The target is a PD-(D/E)XK endonuclease-like domain-containing protein from a Deltaproteobacteria bacterium, possibly a single domain of it. Its binding site combines an exposed strand with neighbouring helices and loops, mixing hydrophobic and charged side chains.

Target sequence: MDFKKLKIITHQTEKPEKLRAKRKGIIVHKLLSLYTPKEDLKLILKKAFLSLGEKPQEWSEEELLKPVRKVLEREEIKRWFEKEALPELELVDQEGRLHRVDRLFVDQQEVWVIEFKIGEKSPEHIEQVEEYMRLLRDIFPDKHIRGALLYVESGELTLI

The starting design is an 88-residue minibinder: MKSTPFLPAPGVVAFNPRKVMENPNSPSPLTRGLDPDEQEKRLKEYLETPEFKKQFSELSPKQQKGMRKLLRREERRLERLRRRLLRQ

Structure prediction before any mutation:
Amino acid sequence: MDFKKLKIITHQTEKPEKLRAKRKGIIVHKLLSLYTPKEDLKLILKKAFLSLGEKPQEWSEEELLKPVRKVLEREEIKRWFEKEALPELELVDQEGRLHRVDRLFVDQQEVWVIEFKIGEKSPEHIEQVEEYMRLLRDIFPDKHIRGALLYVESGELTLI
Amino acid sequence: MKSTPFLPAPGVVAFNPRKVMENPNSPSPLTRGLDPDEQEKRLKEYLETPEFKKQFSELSPKQQKGMRKLLRREERRLERLRRRLLRQ
Repeated sequence: MDFKKLKIITHQTEKPEKLRAKRKGIIVHKLLSLYTPKEDLKLILKKAFLSLGEKPQEWSEEELLKPVRKVLEREEIKRWFEKEALPELELVDQEGRLHRVDRLFVDQQEVWVIEFKIGEKSPEHIEQVEEYMRLLRDIFPDKHIRGALLYVESGELTLI
Repeated sequence: MKSTPFLPAPGVVAFNPRKVMENPNSPSPLTRGLDPDEQEKRLKEYLETPEFKKQFSELSPKQQKGMRKLLRREERRLERLRRRLLRQ
């Protein structure tokens, strides 16, 4: 199948508002991936647009920043973005396969695997985090490995 | 985990390319942390360190192949970013 033909068919079959909602979720996910308290959130949004190839004029800043600010106001989430955190940690497993953890937060006793998700909860999300937790036990054998799924649109937090 | 960008373990290797490529001193606030030429320079310098070379040489052949795939993906990301900044 020609990849270009598949793109055209996909574009023609999905409603514009559903495609826009998906793009919004991707932008919010990237904002959280890039977030640091050292930088103004509007600047981080400009970096997200550049990283994704999104055009700023197609979006309201408040539409995108409001859900991020709401999530970051919560103390248990806010601390995961402090300097001890490792965003977008790459893992190469024993078979050479690549895994990317959205955010790792390491303190003296615990390691938190934090995954940001767009859309509704699914068993595959839990399985993904559990796989990361298994891989990370080899790196941090002396720490408790915790998992968290943050659903960016609702703000729901699922602990594993 | 300390600020080291590379942590090998028996069954898995952790790598944080963002830690390697970070430049807090970029002259432009809009491109700070996004300058693809500076990111590429920092990455290449890290890959040439004796510490990285030793750690890389101790990886299994499969992990070395995975690490090369990861580095190629980062190079492609920087090329895409470079093109987008030229269109600005």

Every structure and binding effect described here is computed, not measured. Each design is made from the current lead, the best design so far, and compared with it.

Does L70M sacrifice binding strength? Binder Leu70, in the fourth helix, rests against target Glu90 and Leu98. No, predicted strength is preserved, and the starting design remains the current lead. Methionine touches the same residues, suggesting that a similarly sized hydrophobic side chain can do the same job.

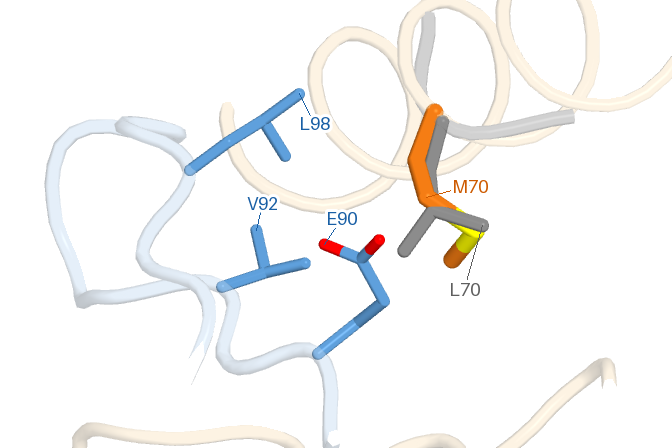
L70M beside target Glu90, Val92 and Leu98, with the old side chain gray, the new one orange and target residues blue. Here and below, any dashes link polar atoms that lie close in one sampled model; the text counts only contacts that most of the models share.

How does L30M look for binding? Binder Leu30 sits in a loop against target Leu43 and Lys46. The result is unremarkable, with predicted binding about unchanged, so the substitution is not kept. Methionine preserves those contacts, and a new salt bridge between binder Arg32 and target Glu39 brings no evident benefit.

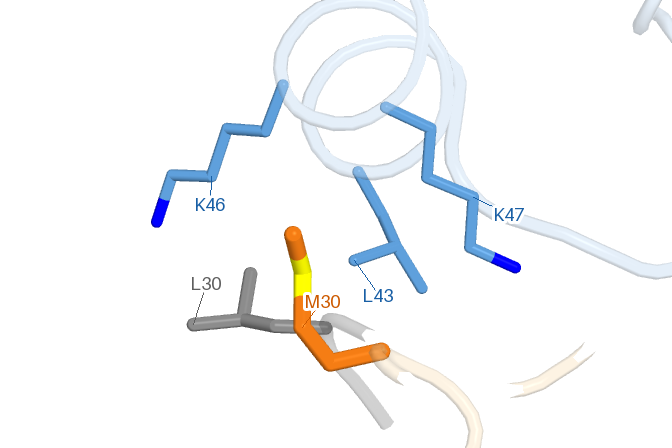
L30M with target Leu43, Lys46 and Lys47.

Any binding penalty from R18I? Binder Arg18, in the first helix, forms a salt bridge with target Glu88 but lies near positively charged target Lys30. None is predicted, and no bonus either, so arginine stays. Isoleucine leans on target Pro87 and Glu88. Losing an attraction and a repulsion together may roughly balance out.

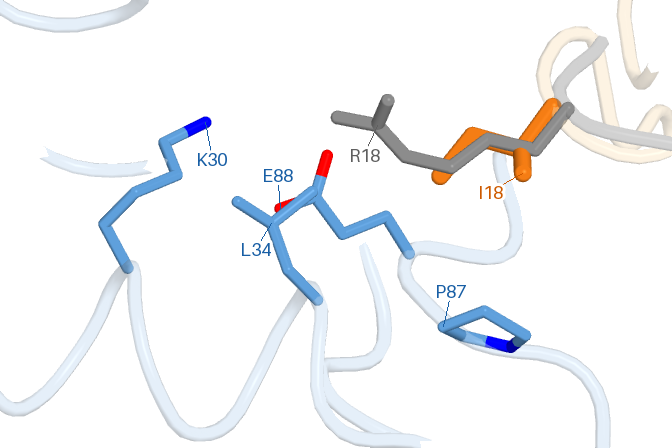
R18I with target Lys30, Pro87 and Glu88.

How would binding shift if the binder took on V12Y/R84I? Binder Val12, on the second strand, nestles among target Leu91, Leu135 and Ile139. Binder Arg84, in the fourth helix, touches target Leu50 and Gly53 and hydrogen-bonds to the backbone of target Ser51.

Binding is predicted to weaken, and the pair is dropped. Tyrosine reaches target Asp93 and hydrogen-bonds to Asp138 but leaves Leu91, while isoleucine touches target Leu52 and loses the backbone bond. Either change could be responsible.

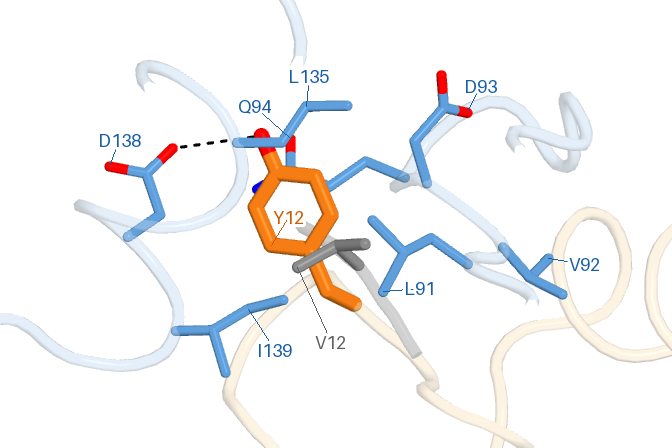
V12Y with target Leu91, Asp93, Leu135, Asp138 and Ile139.

Is L34Q/L70R bad news for binding? Binder Leu34, in a loop, lies against target Lys47 and Leu50, while binder Leu70 covers target Glu90 and Leu98. Yes, predicted binding suffers badly, and the current lead stands. Glutamine only grazes target Leu50, while arginine keeps its neighbours and adds a salt bridge to target Glu90. Lost hydrophobic packing is a plausible cause, though the cost cannot be assigned to either position.

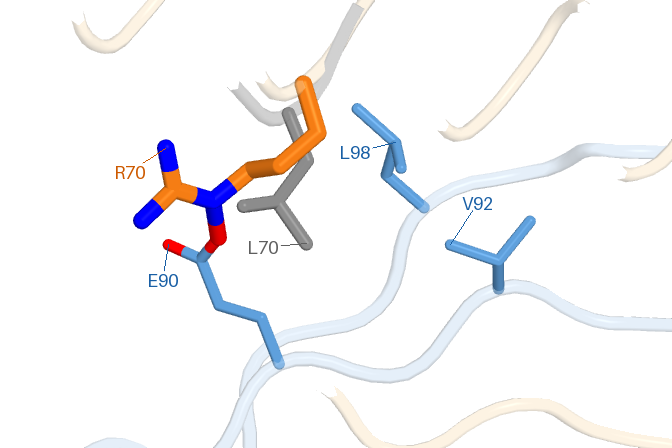
L70R with target Glu90, Val92 and Leu98.

Does A9E/L70G sacrifice binding strength? Binder Ala9, on the first strand, touches target Asp138 and Ile139, and binder Leu70 meets target Glu90 and Leu98. Yes, much of the predicted strength is sacrificed, so neither is kept. Glutamate finds no lasting contact, perhaps repelled by target Asp138. Glycine hardly reaches the target and may also loosen the helix. Both could contribute.

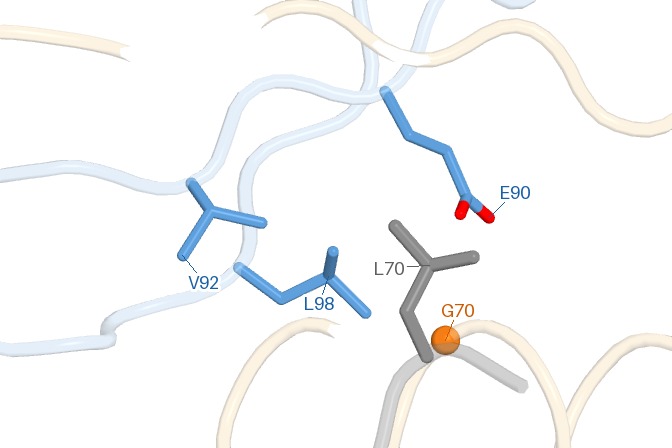
L70G with target Glu90, Val92 and Leu98.

How does Q88V look for binding? Gln88, at the binder's C-terminus, only brushes target Leu50. It looks neutral, with modelled binding about the same, and the current lead is unchanged. Valine makes no stable contact with the target, consistent with a chain end that contributes little.

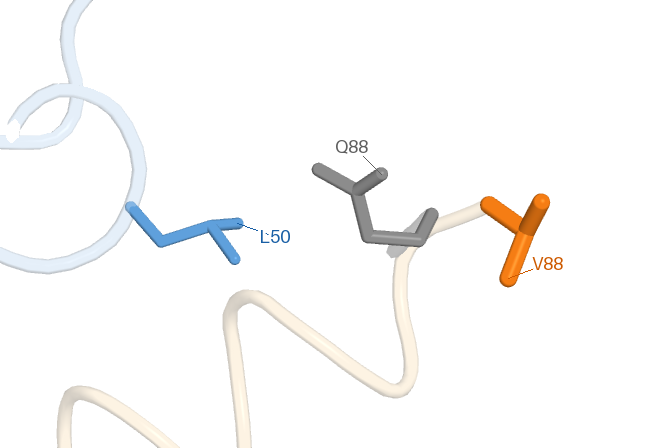
Q88V with target Leu50.

Any binding penalty from P8N/L78I? Neither binder Pro8, on the first strand, nor binder Leu78, in the fourth helix, holds a contact with the target. None; the prediction is a bonus, and this design becomes the current lead.

The new residues also stay off the target, so direct contacts do not explain the gain. Elsewhere, binder Arg18 now touches target Pro87 and hydrogen-bonds to the backbone of target Ser33, and the backbone of binder Pro29 bonds to target Lys47. Binder Glu74 loses its salt bridge to target Arg100, and binder Arg84 leaves target Leu50. One or both substitutions may subtly change how the binder sits.

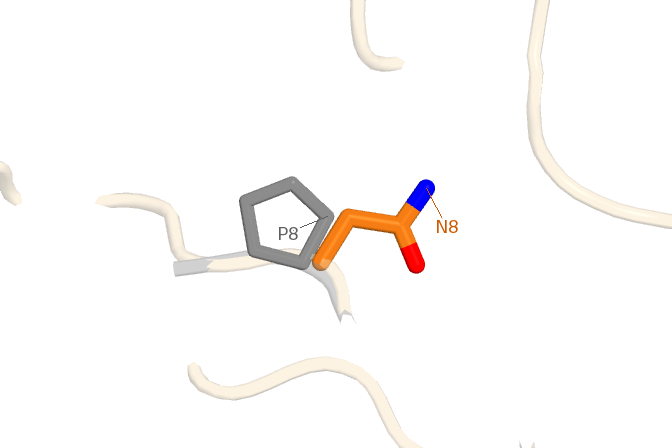
P8N, with no target residue close enough to be drawn.

How would binding shift with P29N/G66E? The backbone of binder Pro29, in a loop, bonds to target Lys47, while binder Gly66, in the fourth helix, skims target Val92, Gly96 and Leu98. It is expected to weaken sharply, and the pair is discarded. Asparagine loses the loop's bond, and glutamate presses against target Val92 and Leu98. A looser loop, a charge crowded against hydrophobic residues, or both could explain the drop.

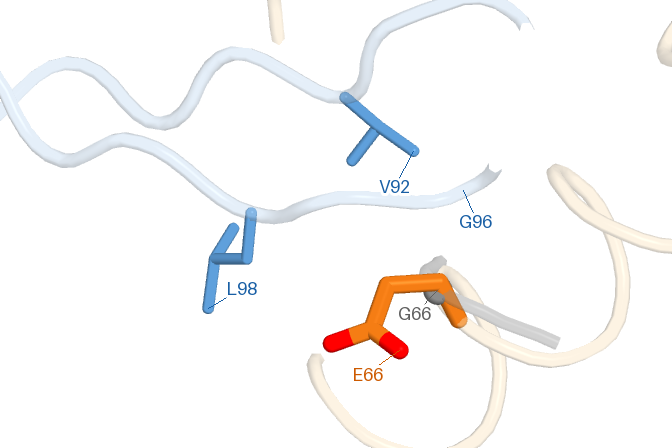
G66E with target Val92, Gly96 and Leu98.

Is G11Q/V13L bad news for binding? Binder Gly11, just before the second strand, and Val13, within it, make backbone hydrogen bonds with target Gln94 and Val92 respectively. Yes, predicted binding suffers, so neither is carried forward. The bonds survive, and each larger side chain adds packing against its partner. The contacts do not explain the loss, a reminder that extra contact need not help.

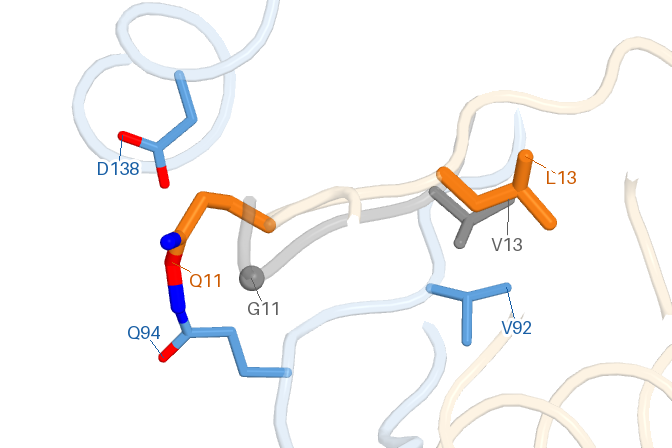
G11Q/V13L with target Val92, Gln94 and Asp138.

Does R84K sacrifice binding strength? In the current lead, binder Arg84 bonds to the backbone of target Ser51 and touches target Leu52 and Gly53. No, computed strength is preserved, though without a gain arginine stays. Lysine reproduces these contacts, probably because it too offers a long side chain ending in a hydrogen-bond donor.

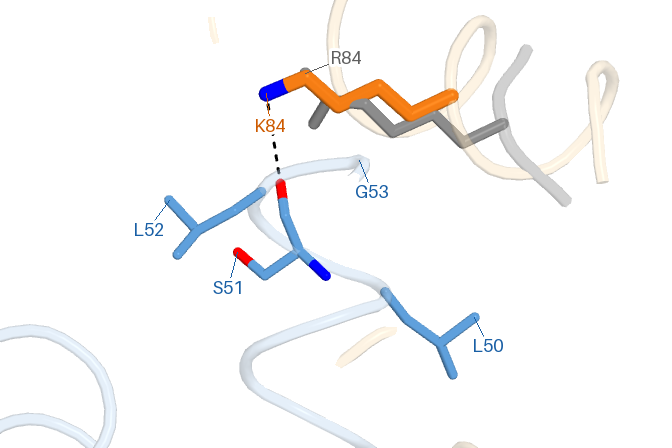
R84K with target Leu50, Ser51, Leu52 and Gly53.

How does M67P look for binding? Binder Met67, in the fourth helix, makes only glancing contact with target Val92. Very poor: predicted binding deteriorates greatly, and methionine stays. Proline sits against target Val92, but other contacts vanish, including that of binder Val12 with target Leu91. Proline lacks the backbone hydrogen-bond donor a helix needs, so it may distort the helix and unsettle the wider interface.

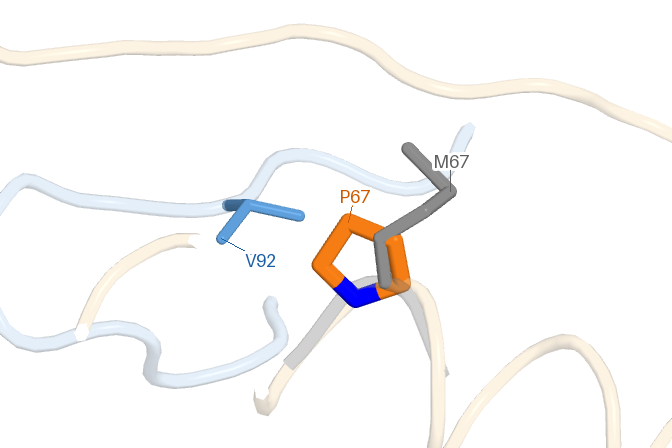
M67P with target Val92.

Any binding penalty from A14L/R84M? Binder Ala14, on the second strand, touches target Leu89, and binder Arg84 engages target Ser51, Leu52 and Gly53. Yes, a large predicted penalty, and the current lead holds. Leucine additionally reaches target Leu91 and Ile139, while methionine trades arginine's contacts for target Leu50. Crowding beside the strand and the lost hydrogen bond to target Ser51 are both possible causes.

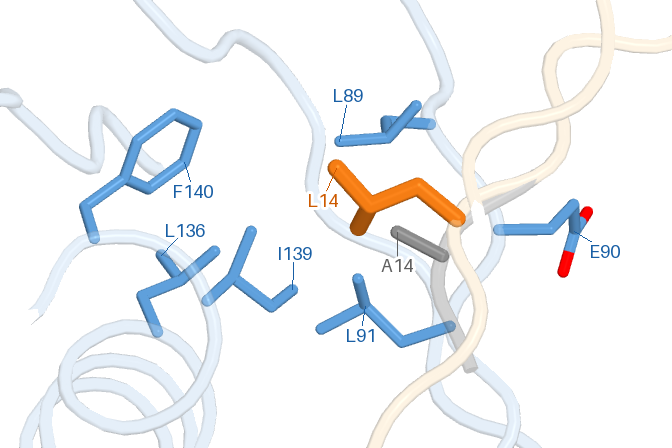
A14L with target Leu89, Leu91, Ile139 and Phe140.

How would binding shift if the binder took on L70K? Binder Leu70 still lies across target Glu90 and Leu98. It is predicted to weaken greatly, so leucine stays. Lysine touches the same residues and forms a salt bridge with target Glu90, but binder Pro17 loses contact with that glutamate, and binder Arg18 leaves target Ser33 and Pro87. The position seems to prefer hydrophobic bulk, and a salt bridge may not repay the cost of burying a charge.

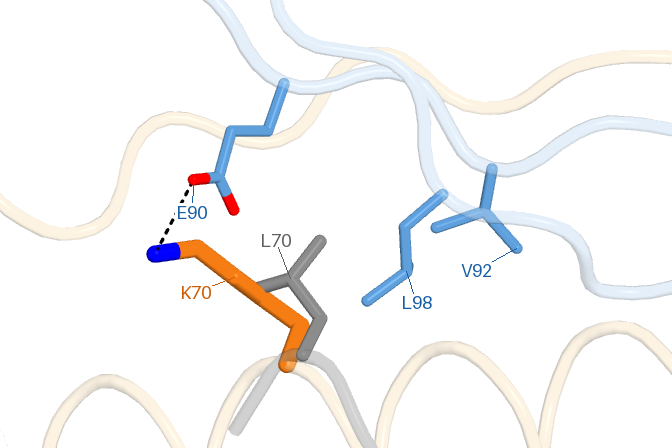
L70K with target Glu90, Val92 and Leu98.

Is V12Y on its own bad news for binding? Binder Val12 occupies the hydrophobic patch of target Leu91, Leu135 and Ile139. Yes, modelled binding suffers severely, and valine is retained. Tyrosine again gains target Asp93 and a hydrogen bond to Asp138 while losing Leu91. Its ring is probably too large to sit where valine does, which may also have hurt V12Y/R84I.

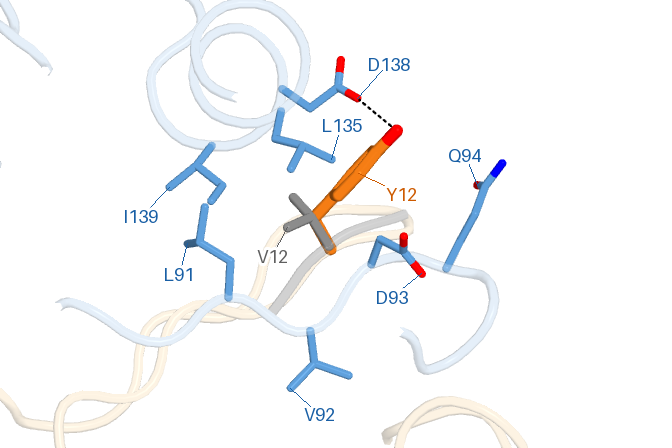
V12Y with target Leu91, Asp93, Leu135, Asp138 and Ile139.

Does L70A sacrifice binding strength? Binder Leu70 spans target Glu90 and Leu98. Yes, predicted strength is sacrificed, and the substitution is dropped. Alanine reaches only target Leu98. Together with the other variants here, this suggests that the position needs both size and hydrophobic character.

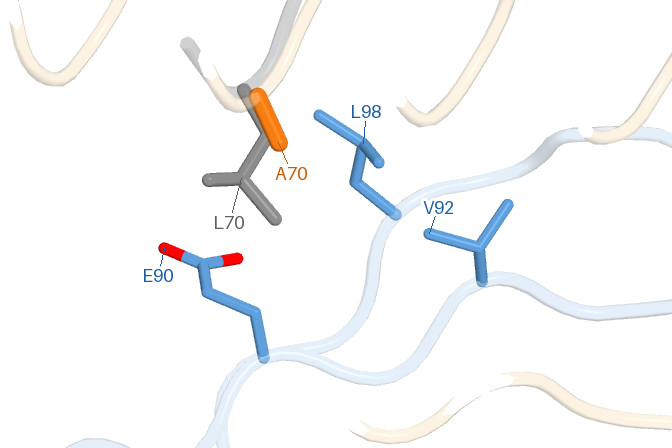
L70A with target Glu90, Val92 and Leu98.

How does R72E look for binding? Binder Arg72 lies in the fourth helix and has no persistent partner on the target. Unremarkable, with predicted binding essentially unchanged, so the current lead stays. Glutamate finds no partner either, which probably explains why reversing the charge matters so little.

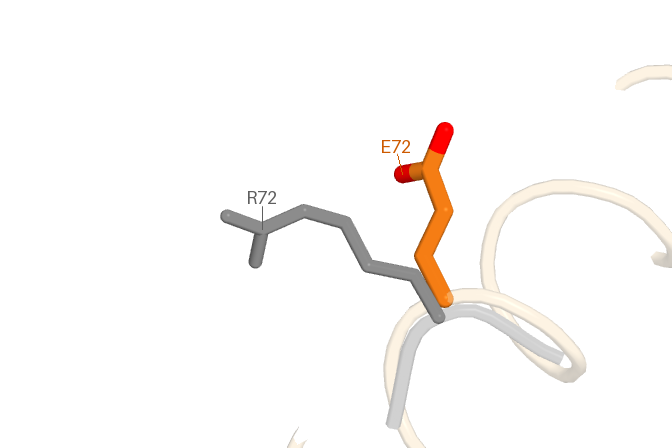
R72E, with no target residue near enough to be drawn.

Any binding penalty from P17K? Binder Pro17, in the first helix, rests on target Glu90. None; it is a predicted bonus, and the substitution joins the current lead.

Lysine keeps that contact and forms salt bridges with target Glu88 and Glu90, which plausibly outweigh its closeness to target Arg100. Binder Arg73 gives up its own bridge to target Glu90 and settles against target Leu98. Binder Gln63 gains a hydrogen bond to the backbone of target Asp93, and binder Leu30 reaches target Leu50, while binder Ala14 leaves target Leu89.

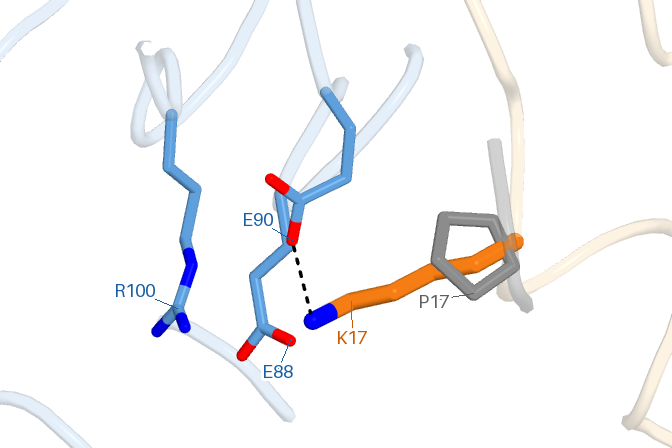
P17K with target Glu88, Glu90 and Arg100.

The best design overall carries P8N/P17K/L78I. It is predicted to bind better than the starting design, and its interface is modelled with confidence.

Final sequence: MKSTPFLNAPGVVAFNKRKVMENPNSPSPLTRGLDPDEQEKRLKEYLETPEFKKQFSELSPKQQKGMRKLLRREERRIERLRRRLLRQ

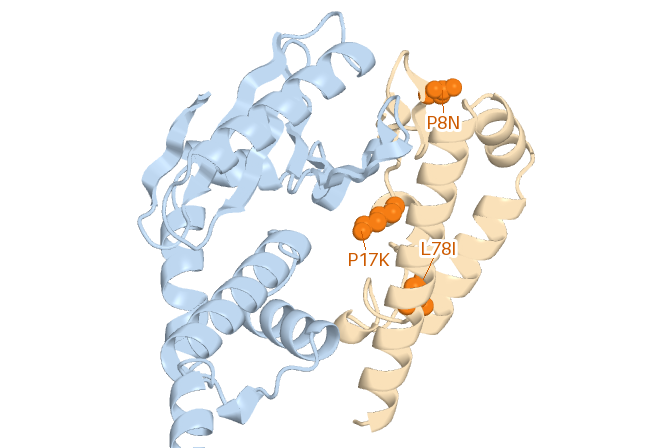
The whole final complex, with the target pale blue, the binder pale orange and the side chains of P8N/P17K/L78I as orange spheres.

The predictions favor a binder that pairs with the target's exposed strand, with backbone hydrogen bonds from binder Gly11, Val13 and Phe15 to target Gln94, Val92 and Glu90. Binder position 12 does best with compact, hydrophobic valine against target Leu91, Leu135 and Ile139. Binder position 70 calls for leucine or methionine over target Glu90 and Leu98, while positive charge is better placed at binder position 17, where lysine reaches target Glu88 and Glu90. Around target Leu50, the best design keeps hydrophobic binder Leu30, Leu34 and Leu85, and either arginine or lysine at binder position 84 bonds to the target backbone. Binder Asn8 and Ile78 are favored as a pair, their separate roles unknown.

On the binder, the predictions argue against tyrosine at position 12, proline at helical position 67, and a small or positively charged residue at position 70. They also caution against enlarging binder positions 9, 11, 13, 14 and 66, making 29 or 34 polar, or making 84 hydrophobic, although those changes appear only in paired substitutions. An added hydrogen bond or salt bridge seems to be favored only where the side chain also fits its surroundings.